# Designing a nanobody against ComFB

The target was competence protein ComFB from an Oscillospiraceae bacterium.

Target sequence: MNTEKIENIYLTLIGQMEDAFCVPGVENLFAEGSECDCSYTQMLDAYGRLRDRLGVDDEDADVEQIINALRKIEKIISMKMFEYGMNFAGG

Starting nanobody, numbered sequentially along the chain: DVQLVESGGGVVQPGGSLRLSCVASGYTYRIKTAGWYRQAPGKEREKVAHIYGDGSTYYADSAKGRFTISRDESKNTVYLQMNSLRPEDTAAYYCRAYVNYRFKAYWGQGTLVTVSS

The predicted pose of the binder on its target:
């Protein structure tokens, strides 16, 4: 399985692929009301309340850096786990 | 891409009312949290109101008691009901929202509100 196919599975899984291009058999973990969707919404609400306390009307650079770093860490781990799953499961 | 569409702006006399609406373009984009901002000529954009995913709300001091933010989830629409309008409320009003898992805030193009006698 090449890198492009793995990327398409990841994008389908996180609900960021257009329906016409979704990989068959891959669920959207962020479907309305899912655990991931609810956690995302909770993060958005917390960020909004923090912006209110800081007096920031738009994005806060430090919070954006935290979010982007965690997203990058998550993607690296996810892609690595997928690769190891393929290697050890199928041999 | 995602686009927010505002509507409901117009010209009203002091003491009048307007209801602004904001909807995300495309049937698949669900608004998760949203707020209203405004920018008067020559001034910086300022937050007016916000509605959180849990239904709680925030209002700037200038809006408290006069403006009400609300959400109709069945219509994927966020509203700003503006009552007792004053000339100083004259501004372009912008919707800002997060939608589905995108990690990005989206802005509308704005709708003009003019309060003049």
């Amino acid at each position: 399985m090449n890198t492009e196919k793995i990327e398409n599975i990841y994008l389908t899984l996180i609900g960021q692929m257009e329906d016409a291009f979704c990989v068959p058999g891959v669920e959207n973990l962020f479907a309305e009301g899912s655990e991931c969707d609810c956690s995302y919404t909770q993060m958005l609400d917390a960020y909004g309340r923090l912006r209110d306390r800081l007096g920031v009307d738009d994005e806060d650079a430090d919070v954006e850096q935290i979010i982007n770093a965690l997203r990058k860490i998550e993607k690296i781990i996810s892609m690595k786990m997928f690769e190891y799953g393929m290697n050890f499961a199928g041999g | 891409d995602v686009q927010l569409v505002e509507s409901g702006g117009g010209v009203v006399q002091p003491g009048g009312s307007l209801r602004l609406s904001c909807v995300a373009s495309g049937y698949t984009y669900r608004i998760k949290t949203a707020g209203w901002y405004r920018q008067a000529p020559g001034k910086e954009r300022e937050k007016v109101a916000h509605i959180y995913g849990d239904g709680s709300t925030y209002y700037a001091d200038s809006a408290k008691g006069r403006f009400t933010i609300s959400r109709d989830e069945s219509k994927n629409t966020v509203y700003l009901q503006m009552n007792s309008l004053r000339p100083e409320d004259t501004a372009a009003y912008y919707c800002r929202a997060y939608v589905n898992y995108r990690f990005k805030a989206y802005w509308g193009q704005g709708t003009l509100v003019t309060v003049s006698s």

All structures and binding changes here came from a computer model's assessment of predicted interfaces, not from measurements.

## Step 1

According to the model, changing the binder's threonine 28 to serine, tyrosine 52 to phenylalanine and tyrosine 98 to glutamate increased binding. In CDR3, Glu98 kept the contact with target Leu44 and added a salt bridge to Arg51, a plausible source of the gain. In CDR2, Phe52 still lay against target Asp45, Gly48 and Arg49 but lost the hydrogen bond to Asp52. Position 28, in CDR1, made no lasting contact. All three changes were kept.

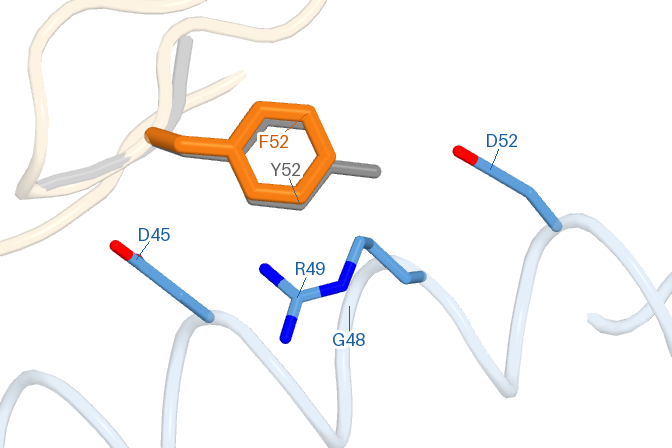
Tyrosine 52 to phenylalanine near target Asp45, Gly48, Arg49 and Asp52, with the old side chain gray, the new one orange and target residues blue. Only one of the repeated predictions is pictured each time, with dashes for its possible hydrogen bonds; some don't hold up in repeat predictions, and the text doesn't count them.

## Step 2

The variant with arginine 30 to histidine, arginine 96 to isoleucine and glutamate 98 to valine was predicted to bind far less readily. No reliable complex emerged. Arg30 in CDR1 had only grazed the target, so losing the CDR3 salt bridges to target Asp58 and Arg51 seemed the likelier cause.

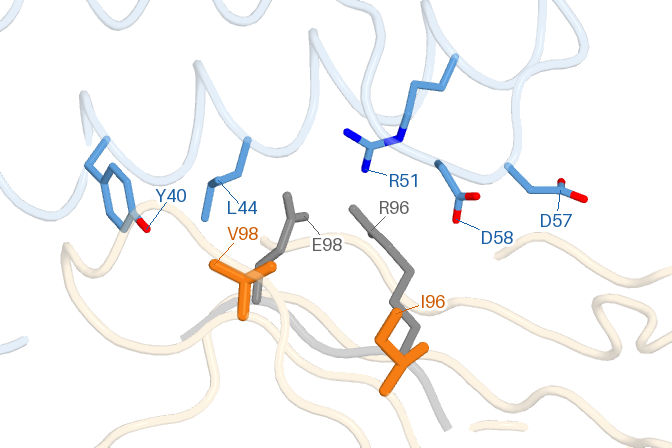
Glutamate 98 to valine and arginine 96 to isoleucine near target Leu44, Arg51 and Asp58.

## Step 3

After glutamate 98 to tyrosine, arginine 102 to proline and lysine 104 to glutamine, all in CDR3, predicted affinity was lower. Tyr98 could not form the salt bridge to target Arg51. Pro102 lost a hydrogen bond to target Gly15 but reached Arg71, while position 104 stayed peripheral.

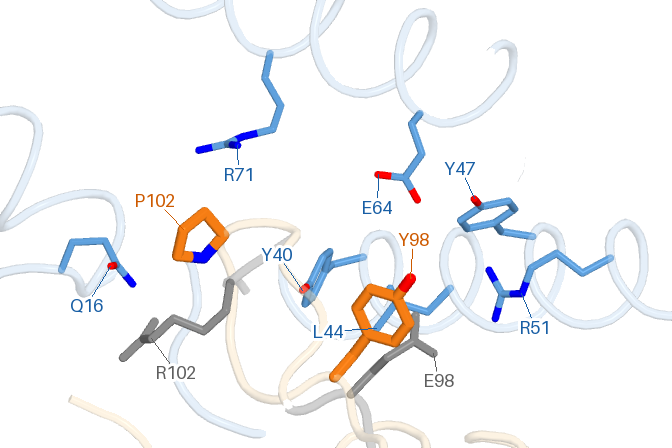
Arginine 102 to proline and glutamate 98 to tyrosine near target Gln16, Arg51 and Arg71.

## Step 4

With phenylalanine 52 to histidine and tyrosine 101 to leucine, modelled affinity fell sharply. His52 kept the same neighbours. In CDR3, Leu101 still touched target Phe30 but lost Ile14 and Tyr40, suggesting that this hydrophobic patch needed a larger ring.

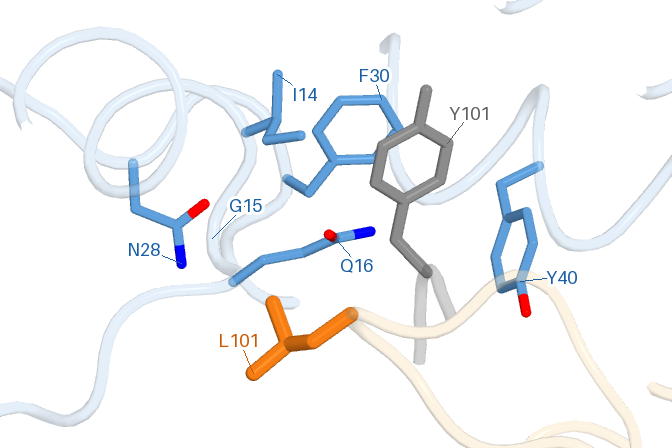
Tyrosine 101 to leucine near target Ile14, Phe30 and Tyr40.

## Step 5

Tyrosine 27 to tryptophan with arginine 102 to proline was a predicted improvement, and both were kept. In CDR1, the larger Trp27 left target Asp19 to lie across Gln16, Met17 and Glu18. Pro102 gave up hydrogen bonds to target Gly15 and Tyr40 but rested against Gln16 and Arg71, possibly stiffening the loop. Binder Tyr101 also gained a hydrogen bond to target Glu74.

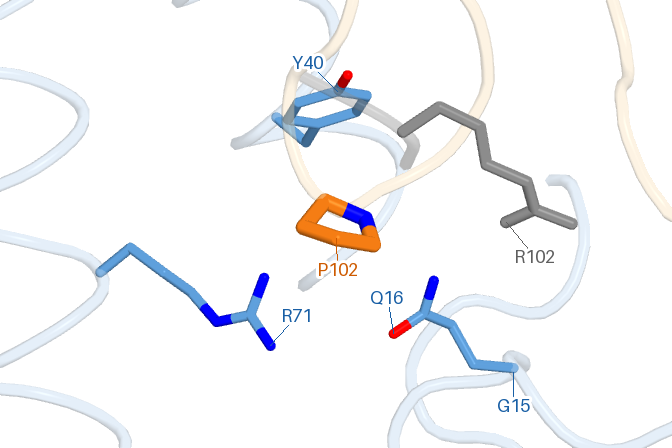
Arginine 102 to proline near target Gly15, Gln16, Tyr40 and Arg71.

## Step 6

According to the model, tyrosine 58 to lysine with arginine 96 to glycine decreased binding relative to the best design so far. In CDR2, Lys58 turned a glancing contact with target Asp52 into a salt bridge. Gly96, however, lost the arginine's packing and hydrogen bond with target Asp58, which may have outweighed that.

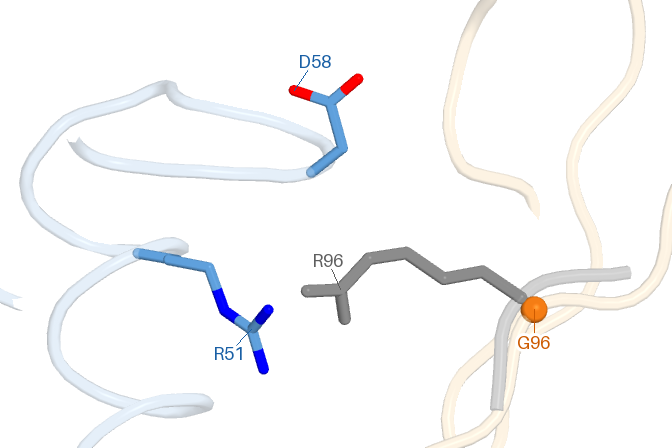
Arginine 96 to glycine near target Arg51 and Asp58.

## Step 7

The variant with histidine 50 to serine and proline 102 to leucine was predicted to associate much less readily. Ser50 in CDR2 lost a faint contact with target Arg51. Leu102 kept target Gln16 but not Arg71, and binder Tyr101 lost its bond to target Glu74, hinting that the loop had shifted.

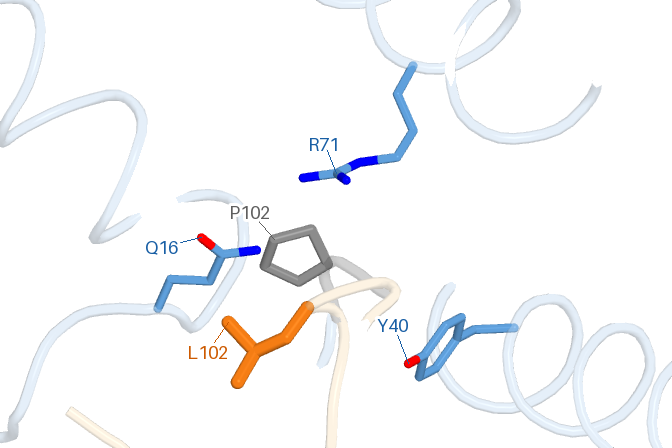
Proline 102 to leucine near target Gln16, Tyr40 and Arg71.

## Step 8

After phenylalanine 52 to tyrosine, glutamate 98 to tyrosine and valine 99 to glycine, expected affinity was far lower. Tyr52 regained its hydrogen bond to target Asp52, but Tyr98 forfeited the Arg51 salt bridge. Gly99 kept the backbone bond to target Tyr40, though it may have loosened CDR3.

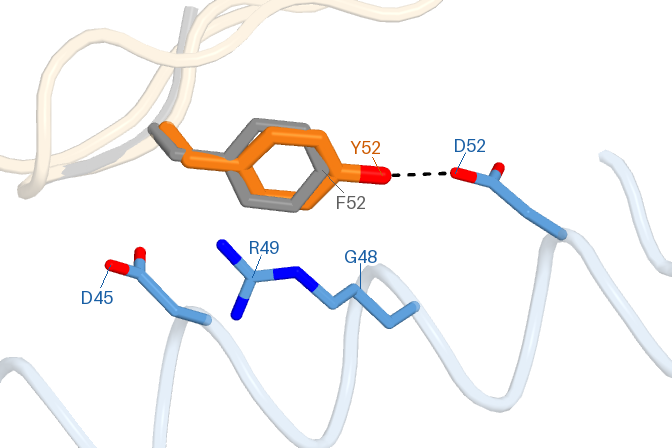
Phenylalanine 52 to tyrosine near target Asp45, Gly48, Arg49 and Asp52.

## Step 9

With phenylalanine 52 to histidine, arginine 96 to tyrosine and asparagine 100 to leucine, predicted affinity dropped steeply. The model could not place this binder reliably, leaving the cause open. Phe52 had covered target Asp45, Gly48 and Arg49, Arg96 had held Asp58, and Asn100 in CDR3 had only brushed the surface.

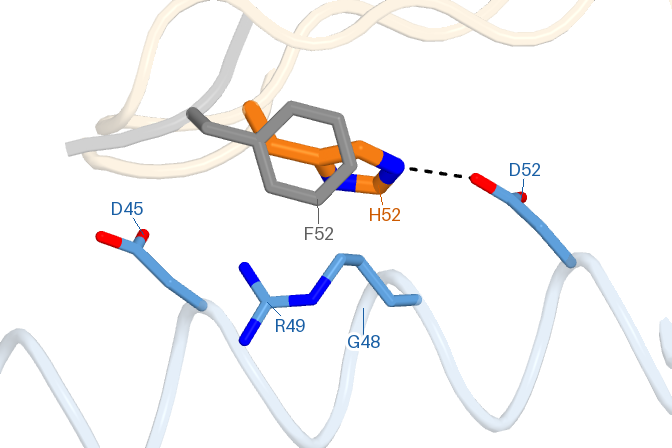
Phenylalanine 52 to histidine near target Asp45, Gly48 and Arg49.

## Step 10

Threonine 33 to tyrosine with arginine 96 to serine was a large predicted setback. In CDR1, the bulky Tyr33 left target Leu44 for Gly48 and Arg51, and neighbouring binder Lys32 lost its salt bridge to target Glu32. Ser96 no longer reached target Asp58.

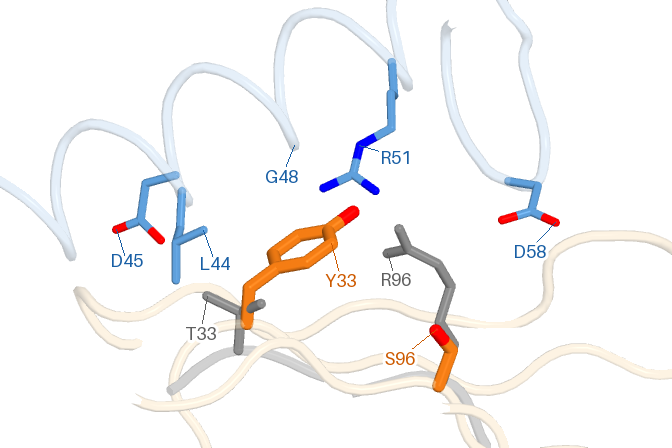
Threonine 33 to tyrosine and arginine 96 to serine near target Leu44, Gly48, Arg51 and Asp58.

## Step 11

According to the model, lysine 32 to aspartate with proline 102 to asparagine greatly decreased binding. No dependable complex was predicted. Lys32 had paired with target Glu32 and Asp37, which would probably repel an aspartate. The proline that had rested on target Gln16 and Arg71 was gone too.

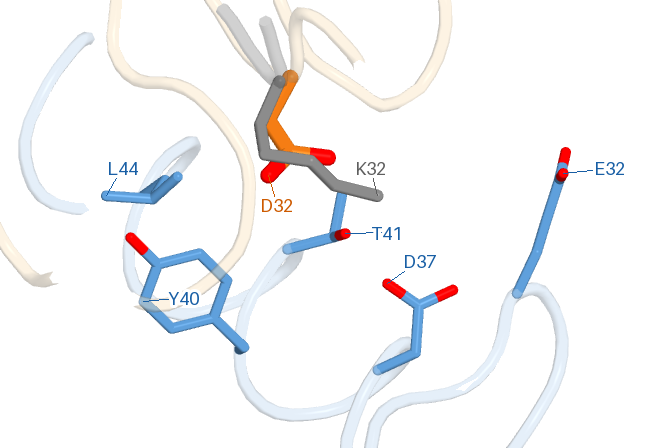
Lysine 32 to aspartate near target Glu32, Asp37 and Leu44.

## Step 12

The variant with phenylalanine 52 to tryptophan and tyrosine 101 to phenylalanine was predicted to bind far less readily. Trp52 touched only target Asp45, losing Gly48 and Arg49, perhaps because it was too large. Phe101 kept the ring's packing but lacked the hydroxyl to bond with target Glu74.

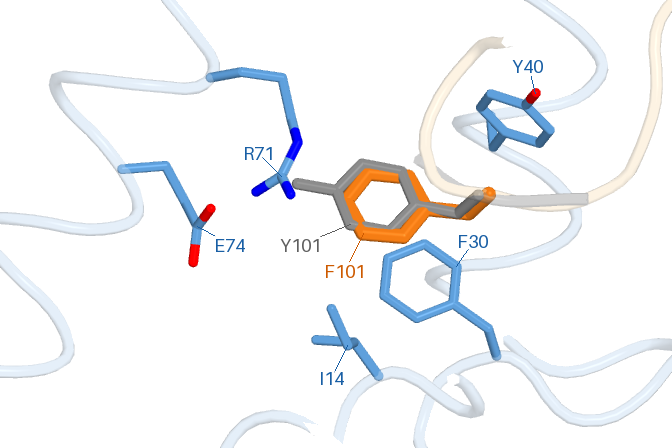
Tyrosine 101 to phenylalanine near target Ile14, Phe30, Tyr40, Arg71 and Glu74.

## Step 13

After threonine 33 to valine and arginine 96 to methionine, computed affinity was much lower. Val33 sat against target Leu44 as threonine had. Met96 made no lasting contact, and framework Trp107 of the binder also came away from target Asp58, which may have compounded the loss.

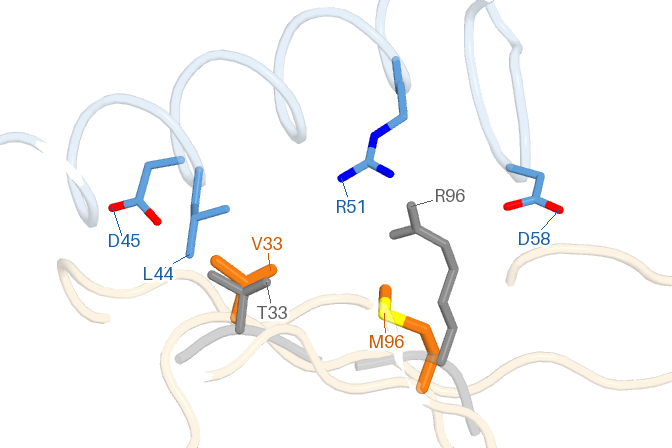
Threonine 33 to valine and arginine 96 to methionine near target Leu44 and Asp58.

## Step 14

With tryptophan 27 to tyrosine, threonine 33 to serine and phenylalanine 52 to tyrosine, predicted affinity fell a long way. Tyr27 left target Gln16, Met17 and Glu18 for Asp19, and the smaller Ser33 only skimmed Leu44. New hydrogen bonds to target Asp19 and Asp52 apparently did not repay the lost packing.

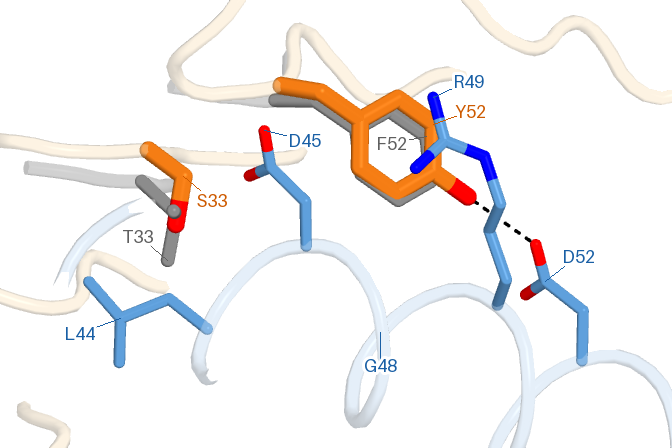
Phenylalanine 52 to tyrosine and threonine 33 to serine near target Leu44, Asp45 and Asp52.

## Step 15

Arginine 96 to glutamine with phenylalanine 103 to tyrosine was roughly neutral in the prediction, and neither was carried forward. Gln96 lost target Asp58, though binder Trp107 gained a hydrogen bond to it. In CDR3, Tyr103 kept its packing against target Met43, Leu44, Tyr47, Glu64 and Ile67 and added a hydrogen bond to Glu64. Gains and losses may have cancelled.

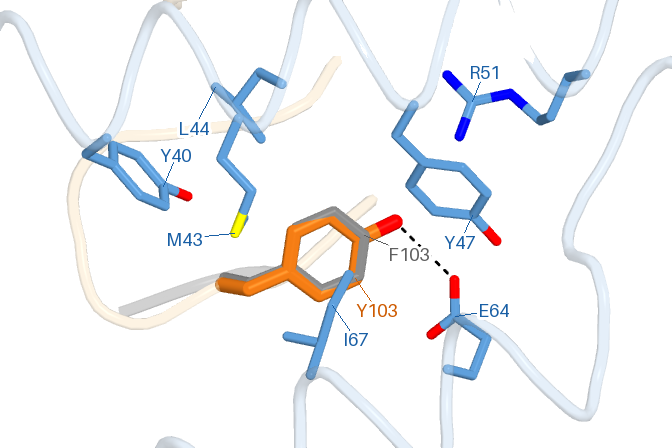
Phenylalanine 103 to tyrosine near target Met43, Leu44, Tyr47, Glu64 and Ile67.

## Step 16

According to the model, phenylalanine 52 to asparagine with tyrosine 101 to arginine strongly decreased binding. Asn52 retained only target Asp45. Arg101 moved to target Gly15 and Gln16, abandoning Ile14, Phe30, Tyr40, Arg71 and Glu74. Polar side chains seemed poor substitutes for these rings.

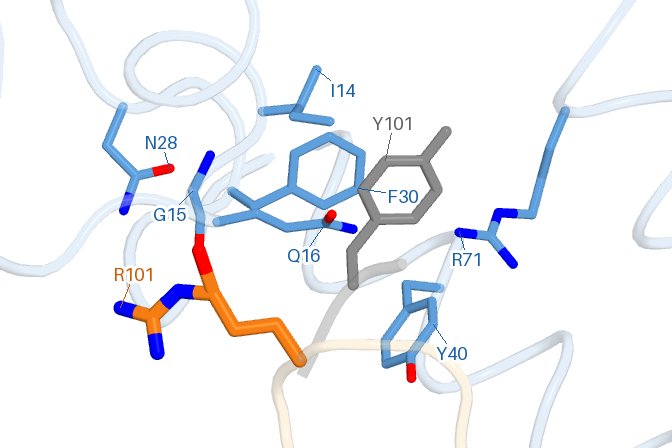
Tyrosine 101 to arginine near target Ile14, Gly15, Gln16, Phe30 and Tyr40.

## Step 17

The variant with glutamate 98 to alanine and proline 102 to glutamine was predicted to associate far less readily. Ala98 still touched target Leu44 but had no charge for Arg51. Gln102 exchanged packing against target Gln16 and Arg71 for a backbone bond to Tyr40, and binder Tyr101 again lost target Glu74.

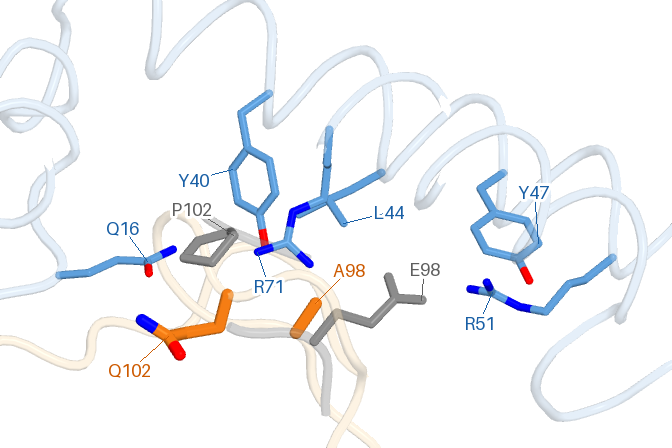
Proline 102 to glutamine and glutamate 98 to alanine near target Gln16, Tyr40, Arg51 and Arg71.

## Step 18

After aspartate 54 to serine and phenylalanine 103 to tyrosine, predicted affinity was higher, and both were kept. In CDR2, Ser54 preserved the backbone bond to target Asp45 while removing a negative charge beside it, probably easing repulsion. Tyr103 lay against target Met43, Leu44, Tyr47 and Ile67, this time without touching Glu64. Binder Arg96 formed a salt bridge with target Asp58.

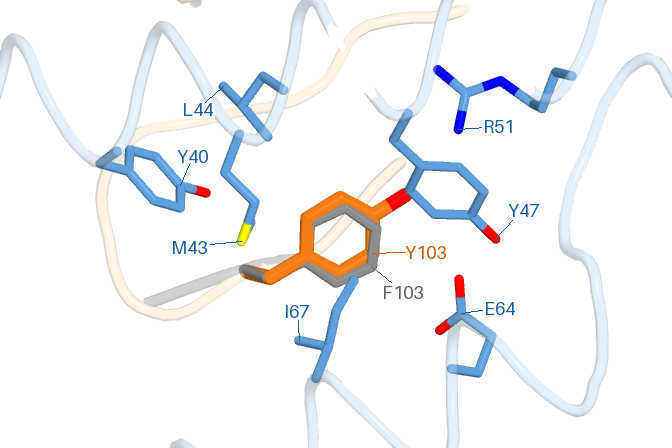
Phenylalanine 103 to tyrosine near target Met43, Leu44, Tyr47 and Ile67.

## Step 19

With arginine 96 to glutamine and proline 102 to threonine, modelled affinity fell far below that of the best design so far. Gln96 lost target Asp57 and Asp58, while Thr102 lost Gln16 and only grazed Arg71. Binder Tyr101 let go of target Arg71 and Glu74. Since Gln96 had been tolerated in step 15, losing the proline was perhaps the bigger problem.

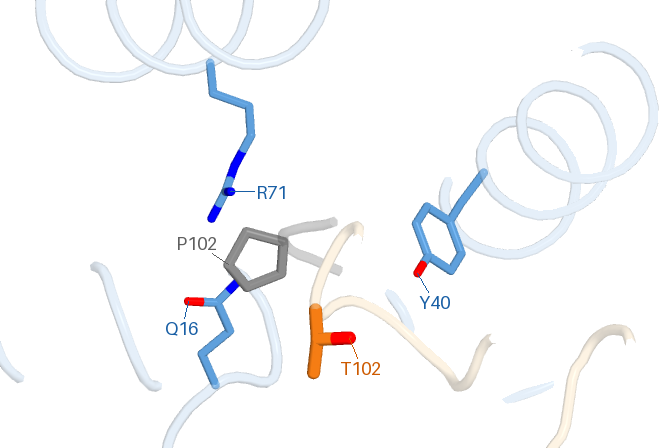
Proline 102 to threonine near target Gln16, Tyr40 and Arg71.

## What the predictions favored

The best design overall came from step 18, with a confidently modelled interface and far better predicted binding than the start.

Final sequence: DVQLVESGGGVVQPGGSLRLSCVASGWSYRIKTAGWYRQAPGKEREKVAHIFGSGSTYYADSAKGRFTISRDESKNTVYLQMNSLRPEDTAAYYCRAEVNYPYKAYWGQGTLVTVSS

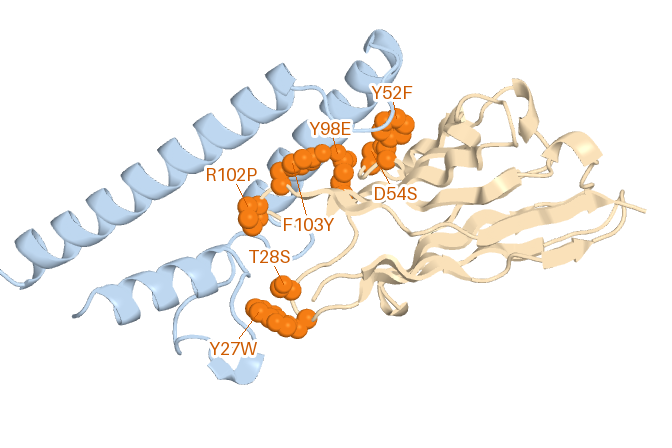
The whole final complex, with the target pale blue, the binder pale orange and side chains that differ from the start as orange spheres.

Changes always came in groups, so individual preferences remained inferences. The predictions favored aromatic side chains at four binder positions: Trp27 over target Gln16 to Glu18, Phe52 against Asp45 and Arg49, Tyr101 on Ile14, Phe30 and Tyr40 with its hydroxyl toward Glu74, and tyrosine or phenylalanine at 103 against Met43, Leu44, Tyr47 and Ile67. They also favored Pro102 against target Gln16 and Arg71, and the compact Thr33 on Leu44.

Complementary charge suited the other sites: binder Lys32 facing target Glu32 and Asp37, Glu98 facing Arg51, and Arg96 facing Asp58, with neutral Ser54 beside Asp45. The binder's framework added salt bridges from Arg45 to target Asp57 and from Lys47 to target Asp52.

In these models, the things to avoid were acidic residues facing the target's acids, replacing Glu98, Tyr101 or Pro102, changing the size of the side chain at 33 or 52, and giving up packing for an extra hydrogen bond.